The target is an RloB family protein from Atopobiaceae, possibly a single domain of it. Its binding site is formed mainly by two helical stretches, which present small and hydrophobic side chains among several basic ones.

Target sequence: MAGRSLKHTSLKKGRPRANIRNRKKRCLIVSGGEVTEARYFEVLQARYQNLVFCVKSDVGAPDQLAGYASAIVSGRKGRADEDGYRAIFVVVDVDEFQVERLQMAQRKCDLADALLVISNPCFEVWLIDYRQACPDSFTTTKVCEGKAEALGLVDGPRNKALSSDFVCDVAESLEKATSNAERHNTDERKSKRERLDSLDFAPWTDMPALIDSLDRLNQG

Starting sequence of the 66-residue minibinder: MSIKEKYKEKMERLLEEYKAKMSEEQKFTFEIMKSLFSDFLEALNNGASEEEMEDYYELFLAAYNR

Structure prediction before any mutation:
């Protein structure tokens, strides 16, 4: 489990001064099935000097991933240790799942104070937002994946690395991506996302909420 | 019996007792408990460590105690 390496690796980087409190804050990120998300978060790490991401990818439905992440957190919550996670994110796509899976994922996340990060239909909505606000017609995974590839954000078919040109943009163009996401994250879609009684709110991504959480945690 | 089996038996007993006594409002919690038990069983079947199994058990108890 790569996410627990903070103590070992981060102690070799830039010696904190008087700042013995400069242990990097650990964030757990659990994502479903896709190599793309894991690589995205690895690259995003560079933006956050005070954070270390523990990225865990697994194949599973949203509620199973939420259970996995929540169990990890609960087992360590009796903590006397500073090695606990300061934030927990469960990153999931809507894809072809039934709403009940997403509802249960939300319930499990609430139990563990984890943030459920939904992208509807898929994470590529957020990648497209780096270039343009994801168009309203982009409501299927196939369309979004095709557009991300056409925009040169990934190197070919799914499960490919982020393109080297896009890697340079991940940390530097985050404000543009957030602004674009907020344009298609309309009030109507937000209301539906909050109720989560249907999945009819594409295109949508909770990534701006994740970024806001990371920005706050990194500052303070 | 193993600690993993003790956890399993405890969760089964708590699910049974909860179902028998739950109010309408508690049906929500019961569904969460069932889903967490399913996660536990999946982990058990996949050979998860005692530490991982304890993590799932503690999460189940957190739901039960809400």
């Amino acid at each position: 489990m790569a996410g627990r390496s903070l103590k070992h690796t981060s102690l070799k980087k830039g010696r904190p001064r008087a700042n013995i409190r400069n242990r990097k804050k650990r964030c757990l990120i659990v994502s479903g099935g896709e190599v793309t998300e894991a690589r995205y978060f690895e690259v995003l790490q560079a933006r956050y000097q005070n954070l270390v991401f523990c990225v865990k990818s697994d194949v599973g439905a949203p509620d199973q991933l939420a259970g996995y992440a929540s169990a990890i957190v609960s087992g360590r919550k009796g903590r006397a240790d500073e090695d606990g996670y300061r934030a927990i994110f469960v990153v999931v796509d809507v894809d072809e799942f039934q709403v009940e899976r997403l509802q249960m994922a939300q319930r499990k996340c609430d139990l563990a104070d984890a943030l459920l990060v939904i992208s509807n239909p898929c994470f590529e909505v957020w990648l497209i937002d780096y270039r343009q606000a994801c168009p309203d017609s982009f409501t299927t995974t196939k369309v979004c994946e095709g557009k991300a590839e056409a925009l040169g954000l990934v190197d070919g078919p799914r499960n490919k690395a982020l393109s080297s040109d896009f890697v340079c943009d991940v940390a530097e163009s985050l404000e543009k991506a957030t602004s674009n996401a907020e344009r298609h994250n309309t009030d109507e879609r937000k209301s539906k996302r909050e109720r989560l009684d249907s999945l009819d709110f594409a295109p949508w991504t909770d990534m701006p909420a994740l970024i806001d959480s990371l920005d706050r945690l990194n500052q303070g | 019996m193993s600690i993993k089996e003790k956890y399993k038996e405890k969760m089964e007993r708590l699910l049974e007792e909860y179902k028998a006594k739950m109010s309408e409002e508690q049906k929500f919690t019961f569904e969460i408990m069932k889903s967490l038990f399913s996660d536990f069983l999946e982990a058990l079947n996949n050979g998860a460590s005692e530490e991982e199994m304890e993590d799932y058990y503690e999460l189940f108890l957190a739901a039960y105690n809400r």

All structures and binding effects here are computed estimates, untested by experiment.

At the start, the binder's second helix lays F28, I32, S35, L36 and D39 along target M104, R107 and K108. Its third helix and tail bring D55, Y56, L59, A63 and R66 to a surface running from target Y68 and A71 to L111. Each design is built on and compared with the reference, meaning the best design so far.

## Design 1: D55G

D55G is predicted to make this a much tighter binder than the starting design. The aspartate, in the third helix, sits against target A71 and G75, whereas glycine only grazes these and S74. Binder E51 gains a salt bridge to target R79, while binder L59 loses target A71 and S74. Presumably, removing a carboxylate from a cramped, uncharged spot lets the helix settle better. This becomes the reference.

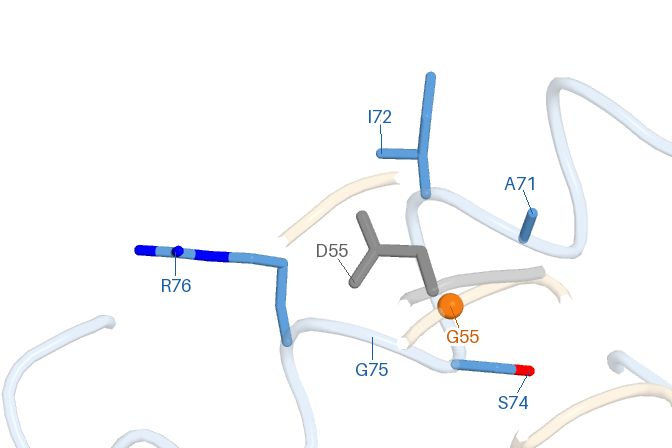
D55G beside target A71, S74 and G75, with the old side chain gray, the new residue orange and target residues blue. Each close-up shows one of several predicted models, with close polar atoms joined by dashes; a bond that most other predictions lack is treated as absent in the text.

## Design 2: A63N/R66K

With A63N/R66K, the binder is predicted to bind less avidly. Both original residues, near the binder's C-terminus, rest on target L111. Asparagine hardly reaches it, and lysine finds no lasting partner. Poorer cover of this leucine is a plausible cause, though the two substitutions cannot be separated. Neither is kept.

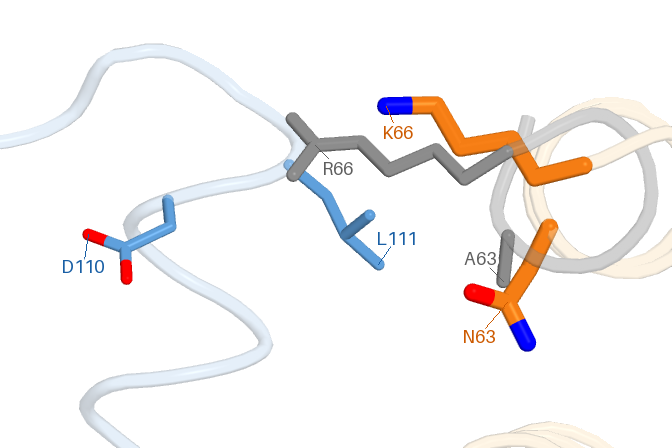
A63N/R66K near target D110 and L111.

## Design 3: R66F

Bearing R66F, the binder is predicted to bind far less strongly. The terminal arginine lies against target L111, and a phenyl ring might seem a natural partner for leucine. Yet the variant cannot be placed reliably on the target, so there are no trustworthy contacts to explain the loss. R66 stays.

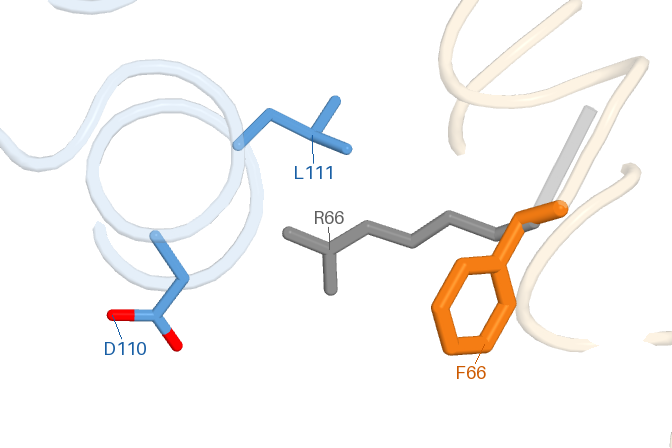
R66F, laid onto the earlier design's pose, with target D110 and L111.

## Design 4: Y56T

The Y56T variant is expected to bind far less tightly than the reference. The tyrosine reaches from the third helix to target Y68 and A71, while threonine only brushes A71. Binder E51 also trades its salt bridge with target R79 for contact with K77. A short, beta-branched residue probably fills this space poorly, and it is less suited to a helix. Tyrosine is retained.

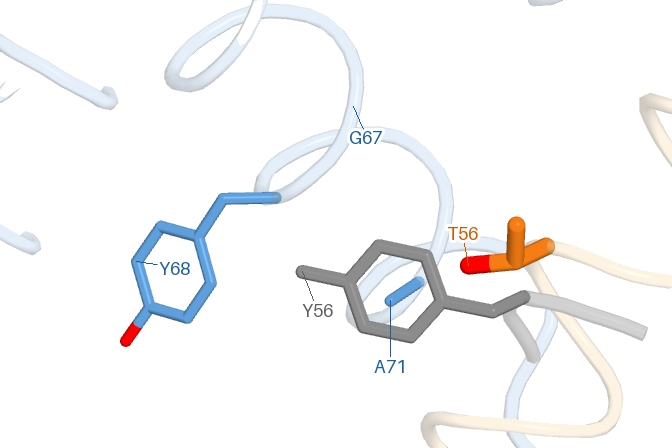
Y56T facing target G67, Y68 and A71.

## Design 5: E52L/A62K

With E52L/A62K, the binder's predicted hold on the target tightens. Glutamate at 52 scarcely meets target Y68, but leucine nestles against Y68, A71 and I72, a hydrophobic patch that suits it. Binder Y56 adds contact with target G67, although binder E51 loses its bridge to R79. Further along the third helix, K62 only skims target S74 and L111, much as alanine skimmed L111. The contacts point to the leucine, but neither substitution is tested alone. Both enter the new reference.

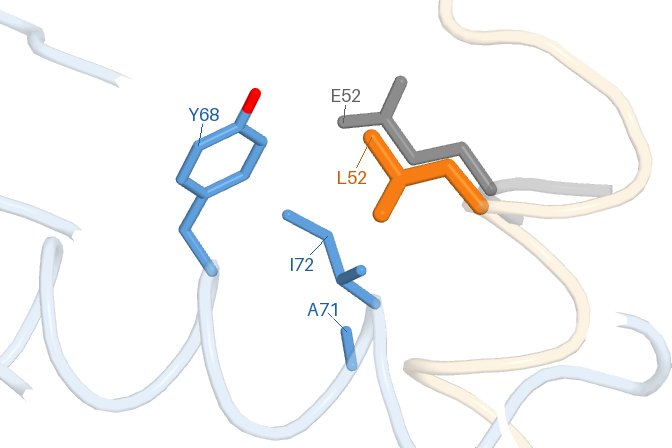
E52L with target Y68, A71 and I72.

## Design 6: N46R/E58L

N46R/E58L leaves predicted binding neither tighter nor looser. Binder N46, in the second helix, has no regular partner, and arginine just reaches the target's D58. At binder position 58, faint contacts with target S74 and R79 become faint contacts with S74 and G75. Both positions appear peripheral, and the reference stands.

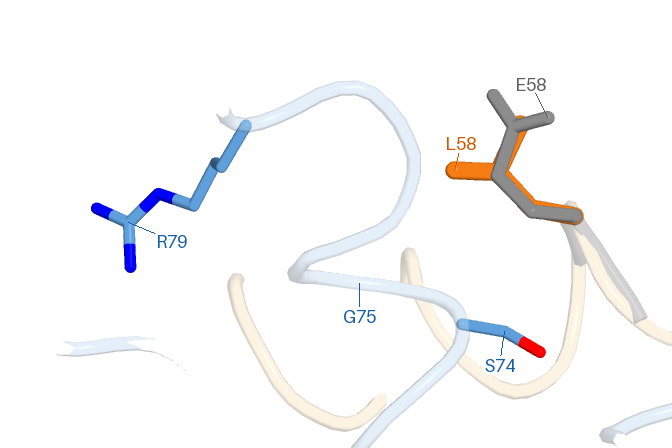
E58L near target S74, G75 and R79.

## Design 7: L36R/R66P

With L36R/R66P, the binder is expected to bind much less avidly. Binder L36 lies against target K108; arginine gives that up and only glances off L111. Proline at 66 loses hold of target L111, as do binder L59 and A63. A positive charge beside a lysine and a rigid tail could each disturb the fit, and their shares are unknown. The pair is dropped.

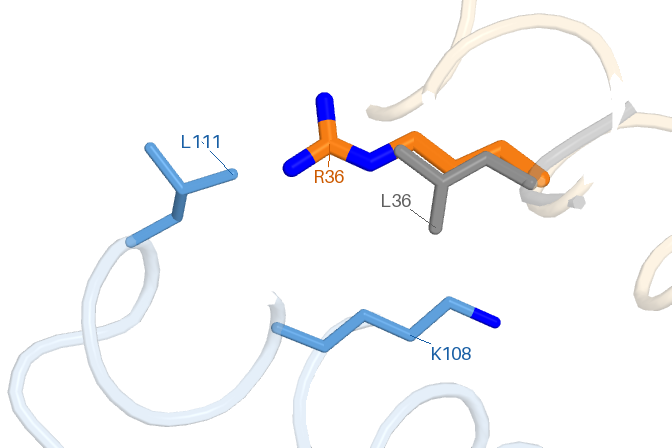
L36R beside target K108 and L111.

## Design 8: S35G

Bearing S35G, the binder is computed to bind less strongly. This second-helix serine touches target M104 and hydrogen-bonds to K108, whereas glycine keeps only a trace of contact with K108. Binder K62 settles onto target L111, which does not compensate. The lost interactions probably explain the decline, perhaps along with a more flexible helix. Serine stays.

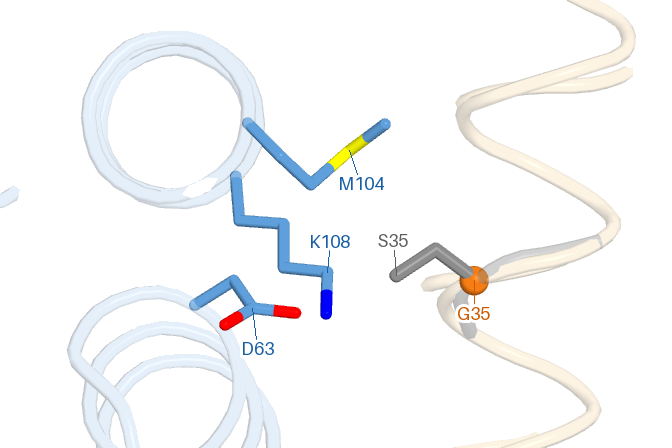
S35G with target D63, M104 and K108.

## Design 9: E51I/Y56R

The E51I/Y56R variant is predicted to bind about as tightly as the reference. Isoleucine makes less contact with target K77 than glutamate does. Arginine keeps target A71 but gives up G67 and Y68, and binder L52 slips off A71 and I72. A new hydrogen bond from binder K62 to target S74 may offset some of this, but the contacts do not fully explain the tolerance. Neither substitution is adopted.

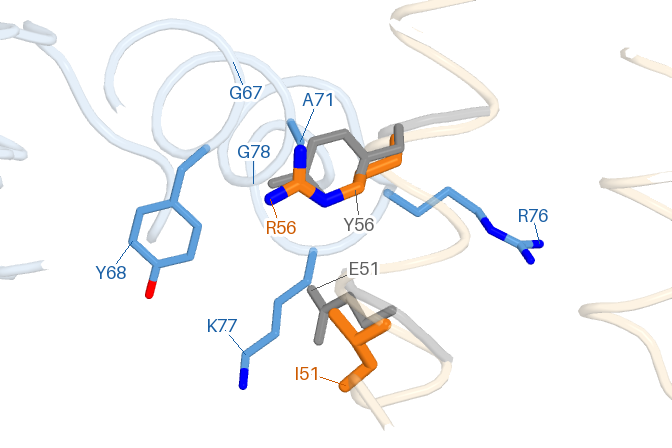
E51I/Y56R with target G67, Y68, A71 and K77.

## Design 10: E54Y

With E54Y, the modeled hold on the target is unchanged. This third-helix glutamate forms a salt bridge with target R76; tyrosine instead leans on K77 and hydrogen-bonds to it. Binder E51 regains its bridge to target R79, and binder K62 meets target L111. It looks like an even exchange along a basic edge, and E54 remains.

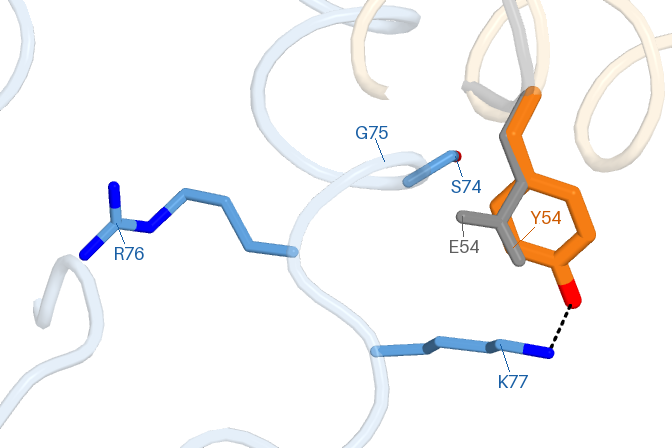
E54Y alongside target S74, G75, R76 and K77.

## Design 11: E51L/A63S

The E51L/A63S variant is no different from the reference in predicted binding. Leucine at 51 lies against target R76, where glutamate lay against K77. Serine at 63 preserves alanine's contact with target L111, suggesting that a small side chain fits here even with a hydroxyl. The reference is unchanged.

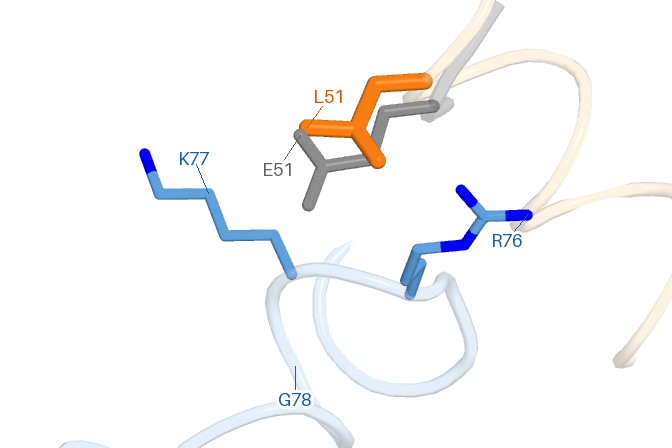
E51L near target R76, K77 and G78.

## Design 12: F28Y

F28Y is expected to make the binder neither tighter nor looser. Either ring extends from the second helix to target R107, and aromatic faces generally pair well with arginine. The hydroxyl finds no evident partner, and added contact between binder K62 and target L111 brings no clear benefit. F28 is kept.

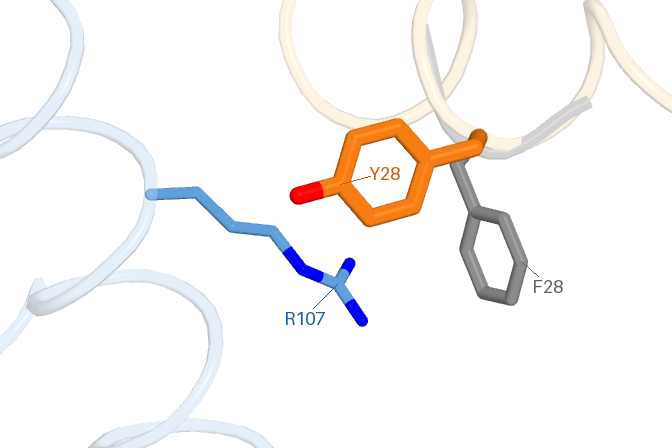
F28Y next to target R107.

## Design 13: E58L

With E58L alone, the binder is predicted to bind just as before. Glutamate passes lightly by target S74 and R79, while leucine sits more firmly against S74. A small polar serine presumably offers too little hydrophobic surface to reward a leucine. The substitution is not carried forward.

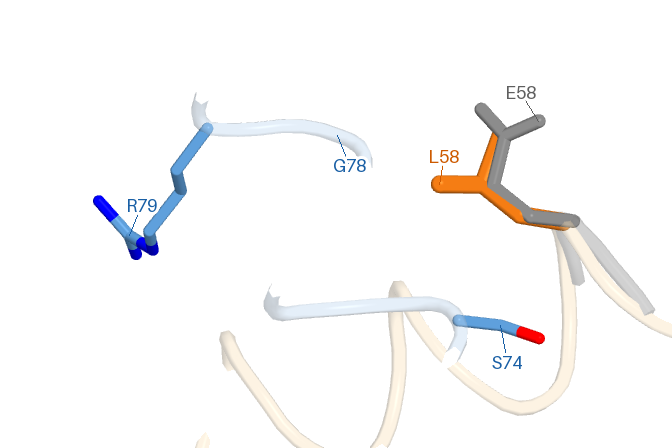
E58L with target S74, G78 and R79.

## Design 14: E31K/Y56I

Bearing E31K/Y56I, the binder is expected to bind far less strongly. In the second helix, K31 replaces a marginal contact with target M104 by a salt bridge to E100. Isoleucine at 56 keeps target A71 but loses G67 and Y68. Binder L52 and R66 release target I72 and L111 respectively, while binder F28 and L59 pick up Q103 and A112. Isoleucine is beta-branched like threonine, which makes it the likelier culprit, though E31K cannot be excluded. Both are discarded.

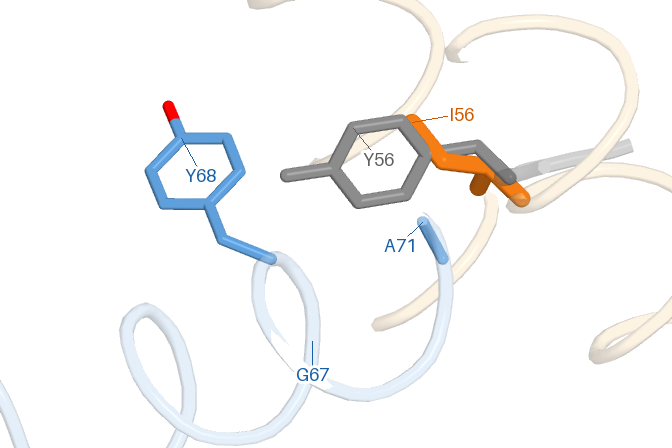
Y56I facing target G67, Y68 and A71.

## Design 15: E42D/Y56F

The E42D/Y56F variant is modeled as binding about as tightly as the reference. Phenylalanine preserves the contacts with target G67, Y68 and A71, so the tyrosine hydroxyl seems dispensable. Shortening binder E42, in the second helix, removes its hydrogen bond to target Q64 at no apparent net cost. The reference stays.

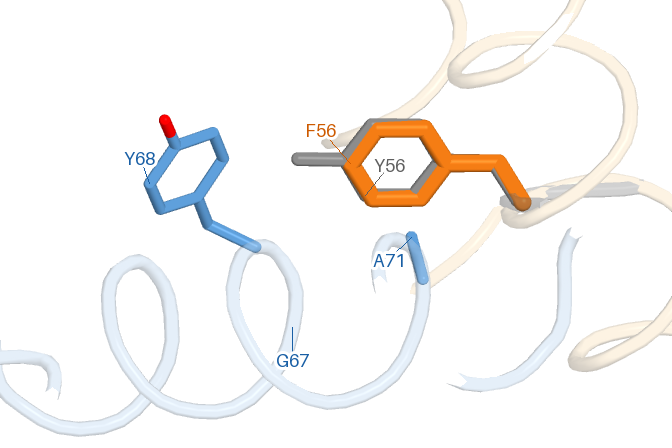
Y56F beside target G67, Y68 and A71.

## Design 16: E42L/E51Q

With E42L/E51Q, the computed hold is unchanged. Leucine cannot hydrogen-bond to target Q64 and only grazes it, glutamine lies on target K77 as glutamate did, and binder K62 gains contact with target L111. Neither negative charge appears essential, but neither substitution is taken up.

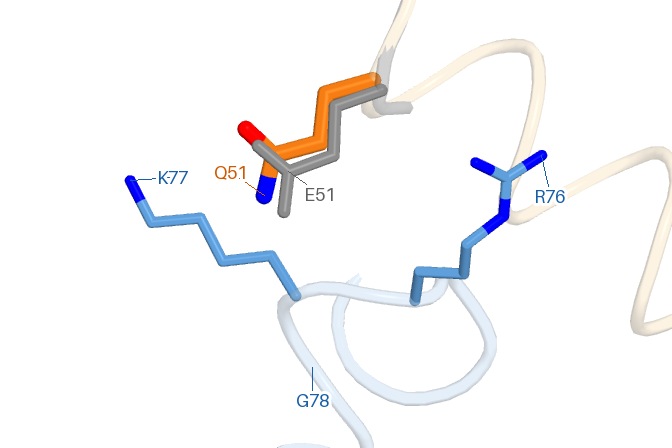
E51Q near target R76, K77 and G78.

## Design 17: Y56R

The Y56R variant is no different from the reference in expected binding. Arginine keeps target A71 and loses G67 and Y68, and binder L52 leaves target I72. The isoleucine design loses these too, so the losses alone cannot explain its result. Arginine's length and greater comfort in a helix may be what sets it apart from threonine and isoleucine. Y56 remains.

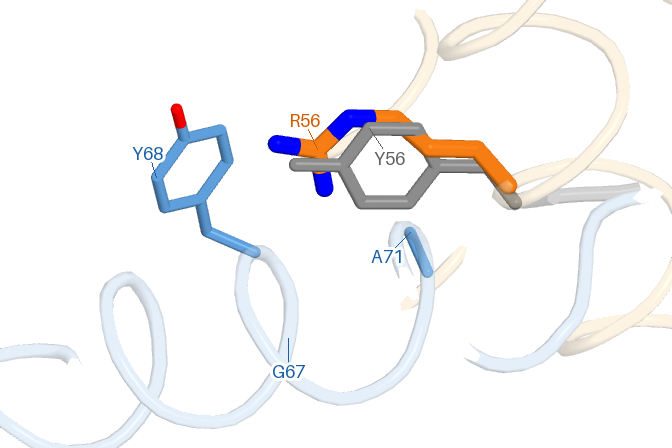
Y56R with target G67, Y68 and A71.

## Design 18: R66Q

R66Q is predicted to leave the binder neither tighter nor looser. Glutamine makes only fleeting contact with target L111, where arginine rests against it. That contact therefore seems dispensable, and the terminus may simply prefer a flexible polar residue. This also casts suspicion on A63N in the earlier A63N/R66K pair, without settling the matter. R66 is retained.

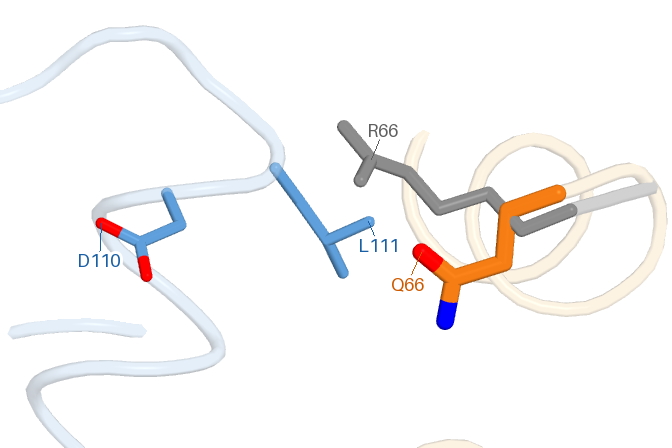
R66Q near target D110 and L111.

## What the target wants from a binder

The best design overall is design 5, which carries E52L/D55G/A62K relative to the start. It is predicted to bind far more tightly than the starting design, and its interface is modeled with confidence.

Final sequence: MSIKEKYKEKMERLLEEYKAKMSEEQKFTFEIMKSLFSDFLEALNNGASEELMEGYYELFLKAYNR

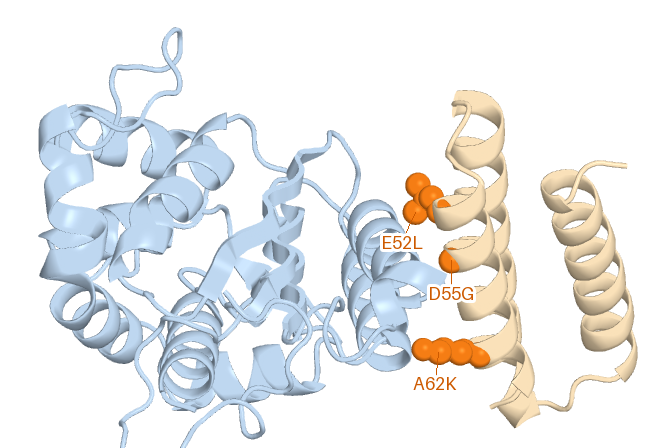
The final complex, with the target pale blue, the binder pale orange and E52L/D55G/A62K marked by orange spheres.

On the binder's third helix, the predictions favor glycine over aspartate at 55, opposite target A71 and G75. They favor leucine at 52 against the target's Y68, A71 and I72 patch, although that gain is seen only together with lysine at 62. Position 56 takes an aromatic or long side chain: tyrosine, phenylalanine or arginine. Binder L59 and a small residue at 63, alanine or serine, cover target L111.

On the second helix, the favored arrangement has an aromatic ring at 28 against target R107, I32 against M104 and R107, and S35, L36 and D39 around target K108. Those last three supply a hydrogen bond, nonpolar contact and a salt bridge. Binder I32, D39 and L59 are never varied, so their roles rest on the modeled structure alone.

The predictions argue against glycine at 35, threonine and probably isoleucine at 56, and phenylalanine at 66, where arginine or glutamine serves. They also disfavor the pairs L36R/R66P and A63N/R66K. Binder positions 42, 46, 51, 54 and 58 tolerate the substitutions tried, but new contacts at these edges bring no predicted gain.